Researcher: The target is a TerB family tellurite resistance protein from Ignavibacteria: MAFTLLDKSNYLKGLLIIARKDNHLADSEKNILKSIAEKLGFASDFYEETIKNLLGNKHIKDEPIKFSNEKIAASFISDGLKLAFSDKKIHDAEIDWLKTTAVKNSLEEDWFNKELDKIGKESNLSLKSDPTLLSII

The starting design is a 77-residue minibinder: NEYDEEINELLAEMLWIALAVKFGKRNIKTEQDIIDLAEALKVFNKLEDEYLYFEDQGLVSKSQRKAFKKIMKIANQ

The predicted pose of the binder on its target:
């Protein structure tokens, strides 16, 4: 799968937006996000600067993200849902943002609803243990 | 002023792209990497032009201008 530079940056940005929506980012979630950044090819010193500069910036807009490819977008939505379910509580704001982002990337609403149901039912699917990103890189 | 949040959001987006540009400059291995970097720079330059319009209109605060200078330093590393 050919991830562009902007796709990689936007993948990490989108996961940070989701993590921020519940007003809580545990150290375990930060470590999982760092692992994903490494899988995307970011060097450790660089993604640490990136996460540090972006996590504290209250002006980062929660605008839905467009990817260059529907397969990348689908992978992101799946991983975003896994992140949203990771704290055993899911907020409507996270679901709404992910649904809007899926539609912006031309993904079918029926596909999104099936993915939501699938990931919501499978308590052992997690971004740490089963990132969808690994299936497309 | 009434544009303050719009300028802050613009600066935040510029920072996001500046970090991608910095990463891309460090990691050129293929011709496709050059094309990807050029696309990211095109996005960054459009955002920079929008910021400079606000600055030319006198709508940018001292703290916003400081943030812009930091962002430009990151993108030009």
């Amino acid at each position: 799968m050919a991830f562009t530079l902007l796709d990689k940056s936007n993948y990490l940005k989108g996961l940070l937006i989701i993590a921020r929506k519940d007003n809580h980012l545990a150290d375990s979630e930060k470590n999982i996000l760092k692992s994903i950044a490494e899988k995307l090819g970011f060097a450790s010193d660089f993604y640490e600067e990136t996460i540090k500069n972006l996590l504290g910036n209250k002006h980062i807009k929660d605008e839905p993200i467009k990817f260059s490819n529907e397969k990348i977008a689908a992978s992101f939505i799946s991983d975003g849902l896994k992140l949203a379910f990771s704290d055993k509580k899911i907020h409507d704001a996270e679901i709404d943002w992910l649904k809007t982002t899926a539609v912006k990337n031309s993904l079918e609403e029926d596909w999104f609803n099936k993915e939501l149901d699938k990931i919501g039912k499978e308590s052992n699917l997690s971004l740490k243990s089963d990132p969808t990103l690994l299936s497309i890189i | 002023n009434e544009y303050d949040e719009e300028i802050n959001e613009l600066l935040a987006e510029m920072l996001w792209i500046a970090l991608a540009v910095k990463f891309g400059k460090r990691n050129i291995k293929t011709e496709q990497d050059i094309i990807d970097l050029a696309e990211a720079l095109k996005v960054f330059n459009k955002l920079e032009d929008e910021y400079l319009y606000f600055e030319d209109q006198g709508l940018v605060s001292k703290s916003q201008r400081k943030a812009f200078k930091k962002i430009m330093k990151i993108a030009n590393q």

How does it sit on the target?

Modeller: Mostly through helix 1. Near its beginning, binder Asn8, Glu9 and Ala12 meet the target loop from His59 to Lys61, and binder Glu13 forms a salt bridge with target Lys13. Binder Trp16 hydrogen-bonds to target Ser9 and lies against target Lys13, Leu16, Leu54 and Ile60. Further along, binder Leu19, Lys22 and Phe23 gather around target Phe46. From helix 2, binder Asp36 and Ala40 touch target Thr4 and Leu6. These structures, like every gain or loss in binding we discuss, are computational estimates rather than measurements.

Researcher: Does changing the binder's tryptophan 16 to isoleucine and isoleucine 17 to leucine bring about stronger predicted binding?

Modeller: Yes, stronger binding is predicted, and this mutant becomes the current lead. Binder Ile16 gives up the hydrogen bonds to target Ser9 and the contact with target Leu16, but keeps target Lys13, Leu54 and Ile60. Binder Leu17 only grazes the target, while binder Ala40 gains target Leu5. A smaller hydrophobic side chain at 16 may let the helices settle better, though neither mutation is tested alone.

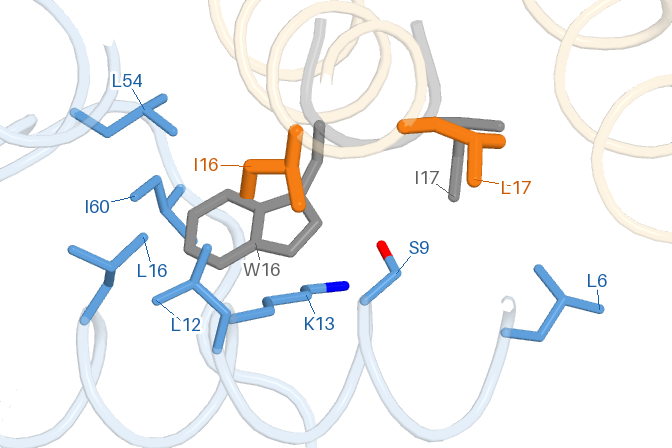
Tryptophan 16 to isoleucine and isoleucine 17 to leucine, with old side chains gray, new ones orange, and target residues including Ser9, Lys13 and Leu54 blue. In every panel, a dashed line is a polar contact in that particular model; some don't hold up in repeat predictions, and the text doesn't count them.

Researcher: Does the phenylalanine 23 to histidine mutant show enhanced modelled affinity over the current lead?

Modeller: Yes, modelled affinity is enhanced, and the mutation is carried forward. Binder His23 still rests on target Gly41 and Phe42 and adds a hydrogen bond to that glycine's backbone. The gain plausibly comes from a ring that keeps the packing while offering a polar partner.

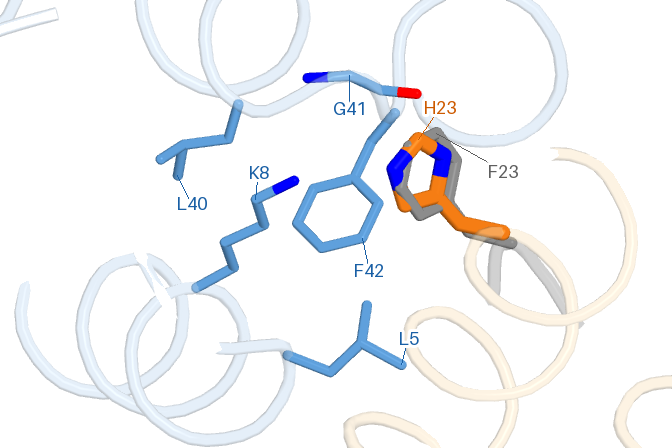
Phenylalanine 23 to histidine, beside target Leu5, Gly41 and Phe42.

Researcher: In the model, do histidine 23 to glutamine, aspartate 36 to glutamate and isoleucine 71 to alanine tighten or loosen the complex?

Modeller: They loosen the modelled complex. Binder Gln23 keeps the hydrogen bond to target Gly41 but loses target Phe42, suggesting that packing matters here. Binder Glu36 still touches target Thr4. Binder position 71 has no lasting target contact, although alanine there might support helix 3 less well.

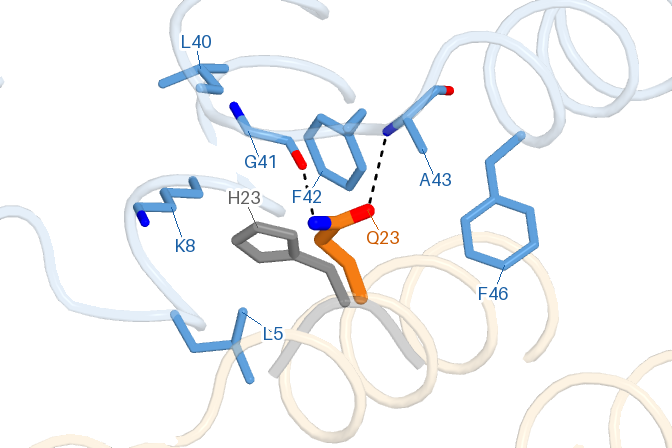
Histidine 23 to glutamine, with target Gly41, Phe42 and Phe46.

Researcher: Might a mutant with glutamate 5 to alanine, asparagine 8 to threonine and isoleucine 16 to leucine be expected to bind more poorly?

Modeller: Yes, much poorer binding is expected. Target His59 loses its hydrogen bond with binder Glu5 and its contact with binder Ala12, and binder Leu16 does not reach target Ile60. The hold on that loop seems to suffer, but no single mutation can be blamed.

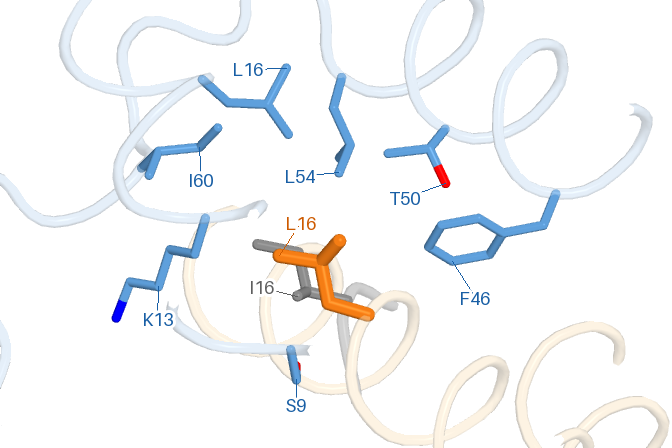
Isoleucine 16 to leucine, among target Lys13, Leu54 and Ile60.

Researcher: Do leucine 19 to glutamine and glutamate 39 to arginine weaken or strengthen computed binding?

Modeller: They weaken computed binding greatly. Binder residue 19 shifts from target Glu49 to target Phe46, where a polar amide may be a poor partner for the aromatic ring. Binder residue 39 only brushes target Leu6 either way, though its charge reversal could also contribute.

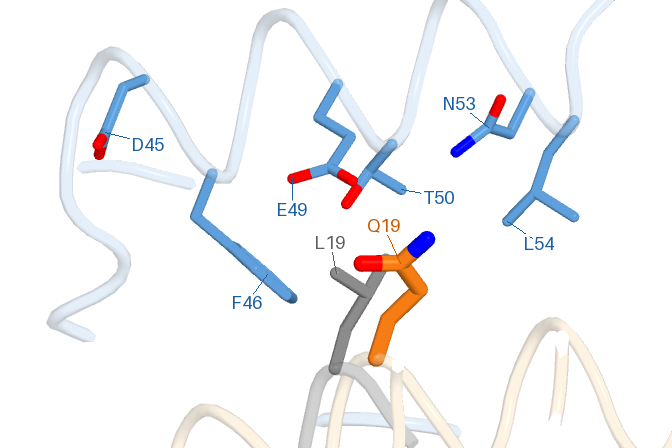
Leucine 19 to glutamine, near target Phe46, Glu49 and Thr50.

Researcher: Does alanine 12 to glutamate give stronger predicted binding than the current lead has?

Modeller: No, predicted binding falls sharply. Binder Ala12 fits against target His59 and Ile60. The glutamate instead touches target Leu54 and Asn57 and forms a salt bridge with target Arg20, while binder Glu5 loses its hydrogen bond to target His59. The site probably has too little room for a long, charged side chain.

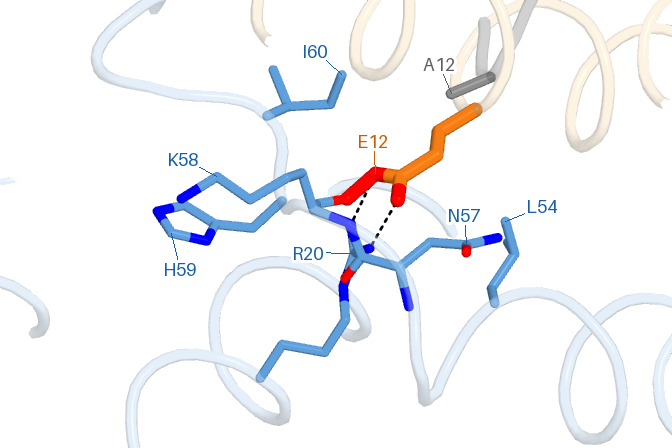
Alanine 12 to glutamate, with target Arg20, Asn57, His59 and Ile60.

Researcher: Does the aspartate 36 to phenylalanine mutant show enhanced affinity in the model?

Modeller: No, modelled affinity is greatly diminished. Binder residue 36 leaves target Thr4 for target Leu5, Gly41 and Phe42, and the binder docks differently. The bulky ring may compete for the patch that binder His23 uses.

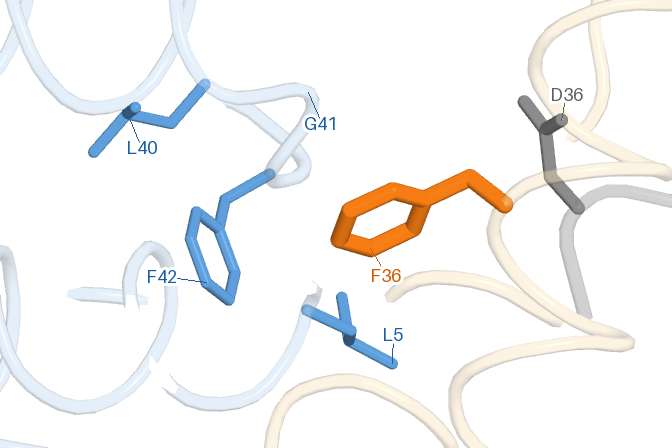
Aspartate 36 to phenylalanine near target Leu5, Gly41 and Phe42, with the old binder overlaid on the new pose.

Researcher: Do glutamate 9 to lysine, leucine 15 to aspartate and aspartate 36 to asparagine tighten or loosen the modelled complex?

Modeller: They loosen it considerably in the model. Binder Leu15 lies against target Asn53 and Leu54, whereas aspartate scarcely reaches the latter. Binder Lys9 and Asn36 keep their predecessors' partners, but that puts a positive charge beside target Lys61. Lost hydrophobic contact and repulsion are both plausible causes.

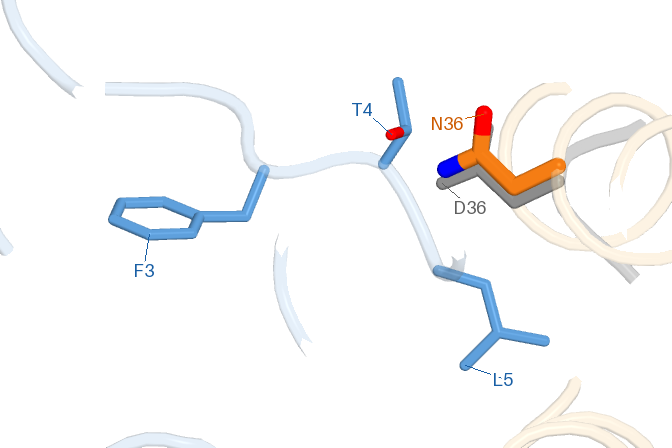
Aspartate 36 to asparagine, beside target Phe3, Thr4 and Leu5.

Researcher: Might asparagine 8 to phenylalanine with lysine 22 to tyrosine be expected to make binding poorer?

Modeller: Yes, poorer binding is expected. Binder residue 22 trades a salt bridge with target Asp45 for contact with target Phe46 and Tyr47, while binder Phe8 stays on target His59. Binder Leu15 and Leu19 gain contacts too, so the lost charge pair, or a cost of the phenylalanine, may outweigh the added packing.

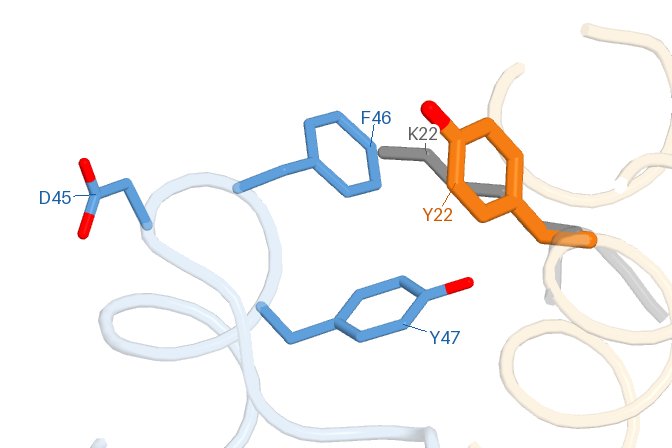
Lysine 22 to tyrosine, with target Asp45, Phe46 and Tyr47.

Researcher: Do glutamate 5 to lysine and glutamate 9 to leucine weaken or strengthen predicted binding?

Modeller: They weaken predicted binding markedly. Binder Lys5 lacks the hydrogen bond to target His59, and binder Leu9 no longer holds target His59 or Lys61. Binder Asn8 and Ala12 also come off that loop, suggesting that one or both acids help position this end of helix 1.

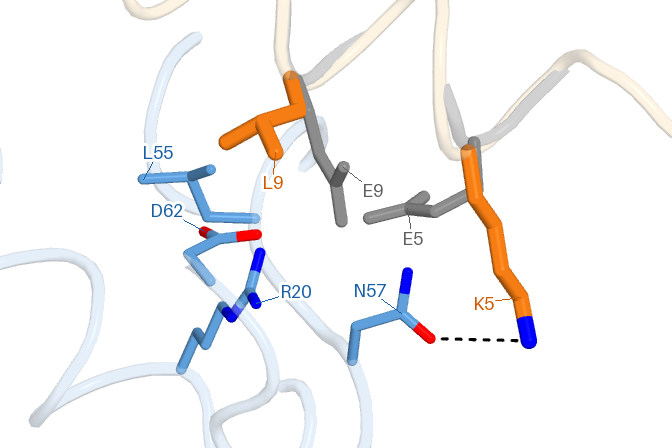
Glutamate 5 to lysine and glutamate 9 to leucine, with target Arg20, Asn57 and Asp62, and the old binder overlaid on the new pose.

Researcher: Do glutamate 9 to arginine and aspartate 36 to glutamate bring about stronger computed binding?

Modeller: No, computed binding is much weaker. Binder Glu36 adds a hydrogen bond to the backbone of target Leu5, but binder Arg9 loses target His59 and remains beside target Lys61, which may repel it. Binder Glu5 also loses its hydrogen bond to target His59, and binder His23 its packing against target Gly41.

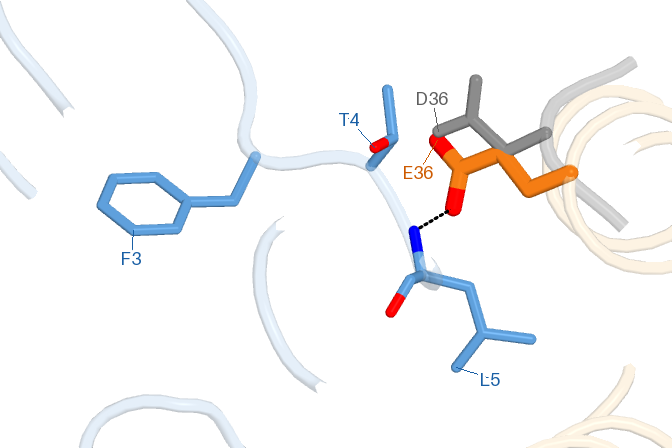
Aspartate 36 to glutamate, beside target Phe3, Thr4 and Leu5.

Researcher: Does a mutant with asparagine 8 to phenylalanine, glutamate 9 to aspartate and glutamate 13 to aspartate show enhanced predicted affinity?

Modeller: No, predicted affinity is far lower. Binder Asp13 pairs with both target Lys13 and Lys61, and new contacts appear elsewhere. Target His59 still meets binder residue 8, but loses binder residue 9 and the hydrogen bond with binder Glu5. Since the charges are unchanged, side-chain reach or the bulk at 8 may be responsible.

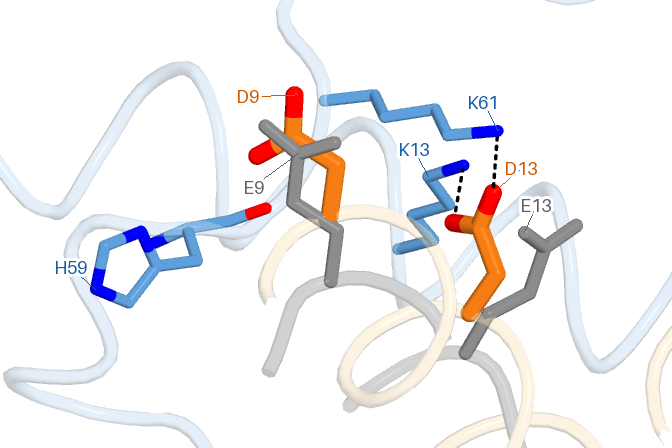
Glutamate 9 to aspartate and glutamate 13 to aspartate, with target Lys13, His59 and Lys61.

Researcher: In the model, do glutamate 9 to arginine and leucine 17 to methionine tighten or loosen the complex?

Modeller: The modelled complex is far looser. Binder Arg9 keeps target His59 but loses target Lys61. Binder Met17 settles on target Leu6, and binder His23 gains target Phe46 but loses its hydrogen bond to target Gly41. A positive charge at 9 again looks unhelpful, although the methionine may share the blame.

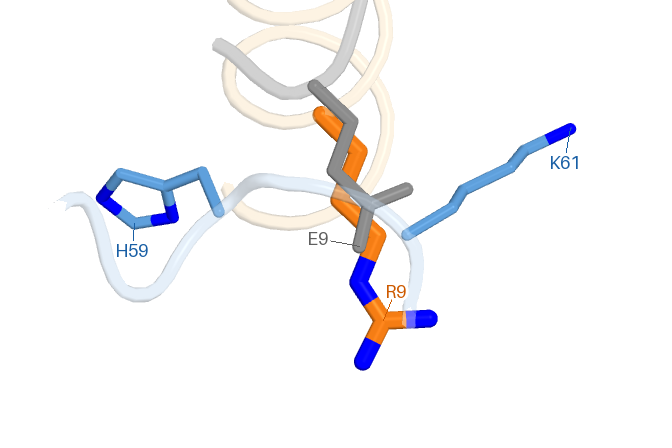
Glutamate 9 to arginine, near target His59 and Lys61.

Researcher: Might a mutant with asparagine 8 to threonine, leucine 19 to tyrosine and histidine 23 to leucine be expected to bind more poorly?

Modeller: No, it is expected to bind better, and it becomes the current lead. Where binder Leu19 touches only target Glu49, tyrosine also covers target Phe42, Ala43, Asp45 and Phe46 and hydrogen-bonds to that aspartate. Binder Leu23 gives up the hydrogen bond to target Gly41 but adds target Leu5 and Lys8. This broader packing probably outweighs the losses: binder Thr8 only skims target His59, binder Glu5 loses its hydrogen bond there, and binder Ala12 and Ile16 lose target Ile60 and Leu54, respectively. The three contributions cannot be separated.

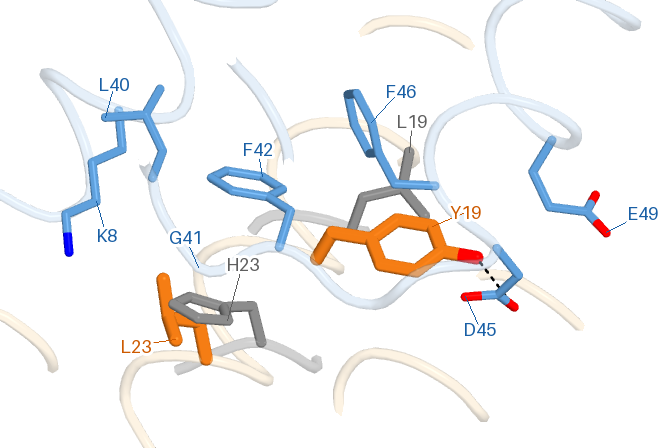
Leucine 19 to tyrosine and histidine 23 to leucine, with target Lys8, Phe42, Asp45 and Phe46.

Researcher: Do glutamate 5 to arginine, leucine 15 to histidine and aspartate 36 to asparagine weaken or strengthen modelled binding?

Modeller: They weaken modelled binding. Binder His15 loses target Thr50, and binder Asn36 loses both packing and a backbone hydrogen bond with target Leu5. Binder Tyr19 switches its hydrogen bond from target Asp45 to Glu49. Binder residue 5 hardly touches the target either way, so the other two mutations seem likelier causes.

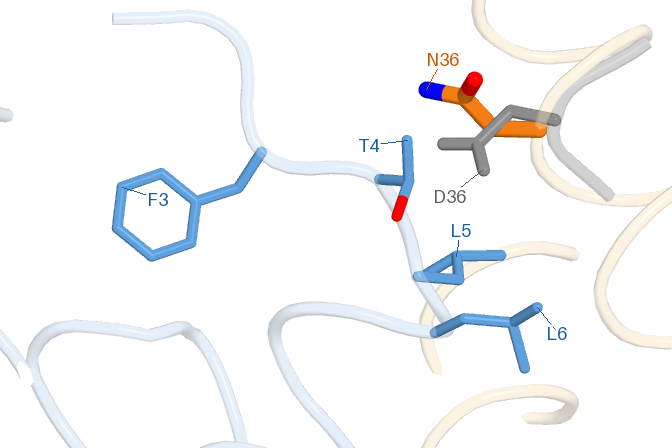
Aspartate 36 to asparagine, beside target Thr4, Leu5 and Leu6.

Researcher: Do glutamate 13 to isoleucine and alanine 40 to proline bring about stronger predicted binding?

Modeller: No, predicted binding drops steeply. Binder Ile13 touches target Lys13 but cannot form the salt bridge. Binder Pro40 loses target Leu6 and, lacking a backbone amide hydrogen, may distort helix 2. Binder Tyr19 also slips off target Ala43 and Glu49.

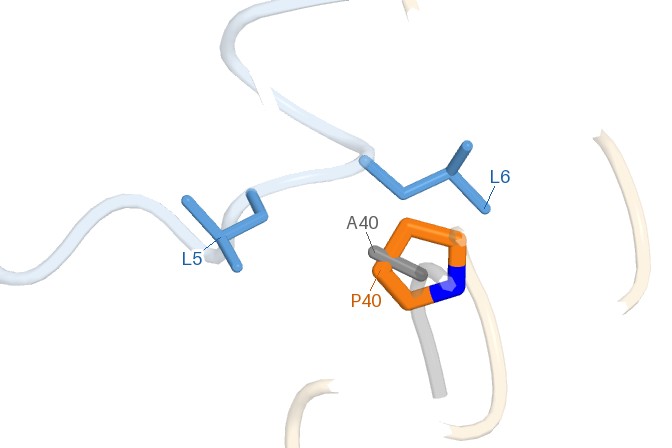
Alanine 40 to proline, beside target Leu5 and Leu6.

Researcher: Which design comes out best overall?

Modeller: The one carrying Thr8, Ile16, Leu17, Tyr19 and Leu23. It is predicted to bind far better than the starting design, with a confidently modelled interface. Its sequence is: NEYDEEITELLAEMLILAYAVKLGKRNIKTEQDIIDLAEALKVFNKLEDEYLYFEDQGLVSKSQRKAFKKIMKIANQ

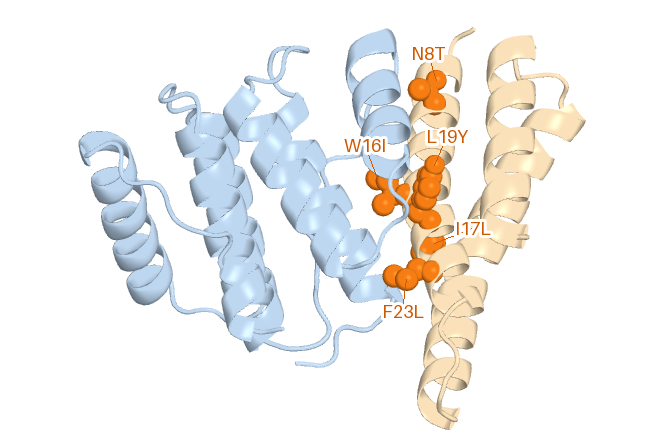
The whole final complex, with the target pale blue, the binder pale orange and side chains that differ from the start as orange spheres.

Researcher: What does this target want from a binder?

Modeller: The predictions favor a hydrophobic face on helix 1: binder Leu15 on target Thr50, a compact Ile16 against target Lys13 and Leu16, and binder Leu23 against target Leu5 and Phe42. At binder position 19, they favor tyrosine, which offers a broad ring and a hydrogen bond to target Asp45. Around that face, they favor binder glutamates at 9 and 13, near target Lys61 and Lys13, and a small residue at 12. On helix 2, binder Asp36 and Ala40 hold target Thr4 to Leu6.

The clearest things to avoid in the binder are glutamate at 12 and phenylalanine at 36, each predicted to be very costly alone. Less certainly, because they come with other mutations, the predictions disfavor positive charge at 9, shortened or missing acids at 9 and 13, polar residues at 15, glutamine at 19 or 23, tyrosine at 22 and proline at 40.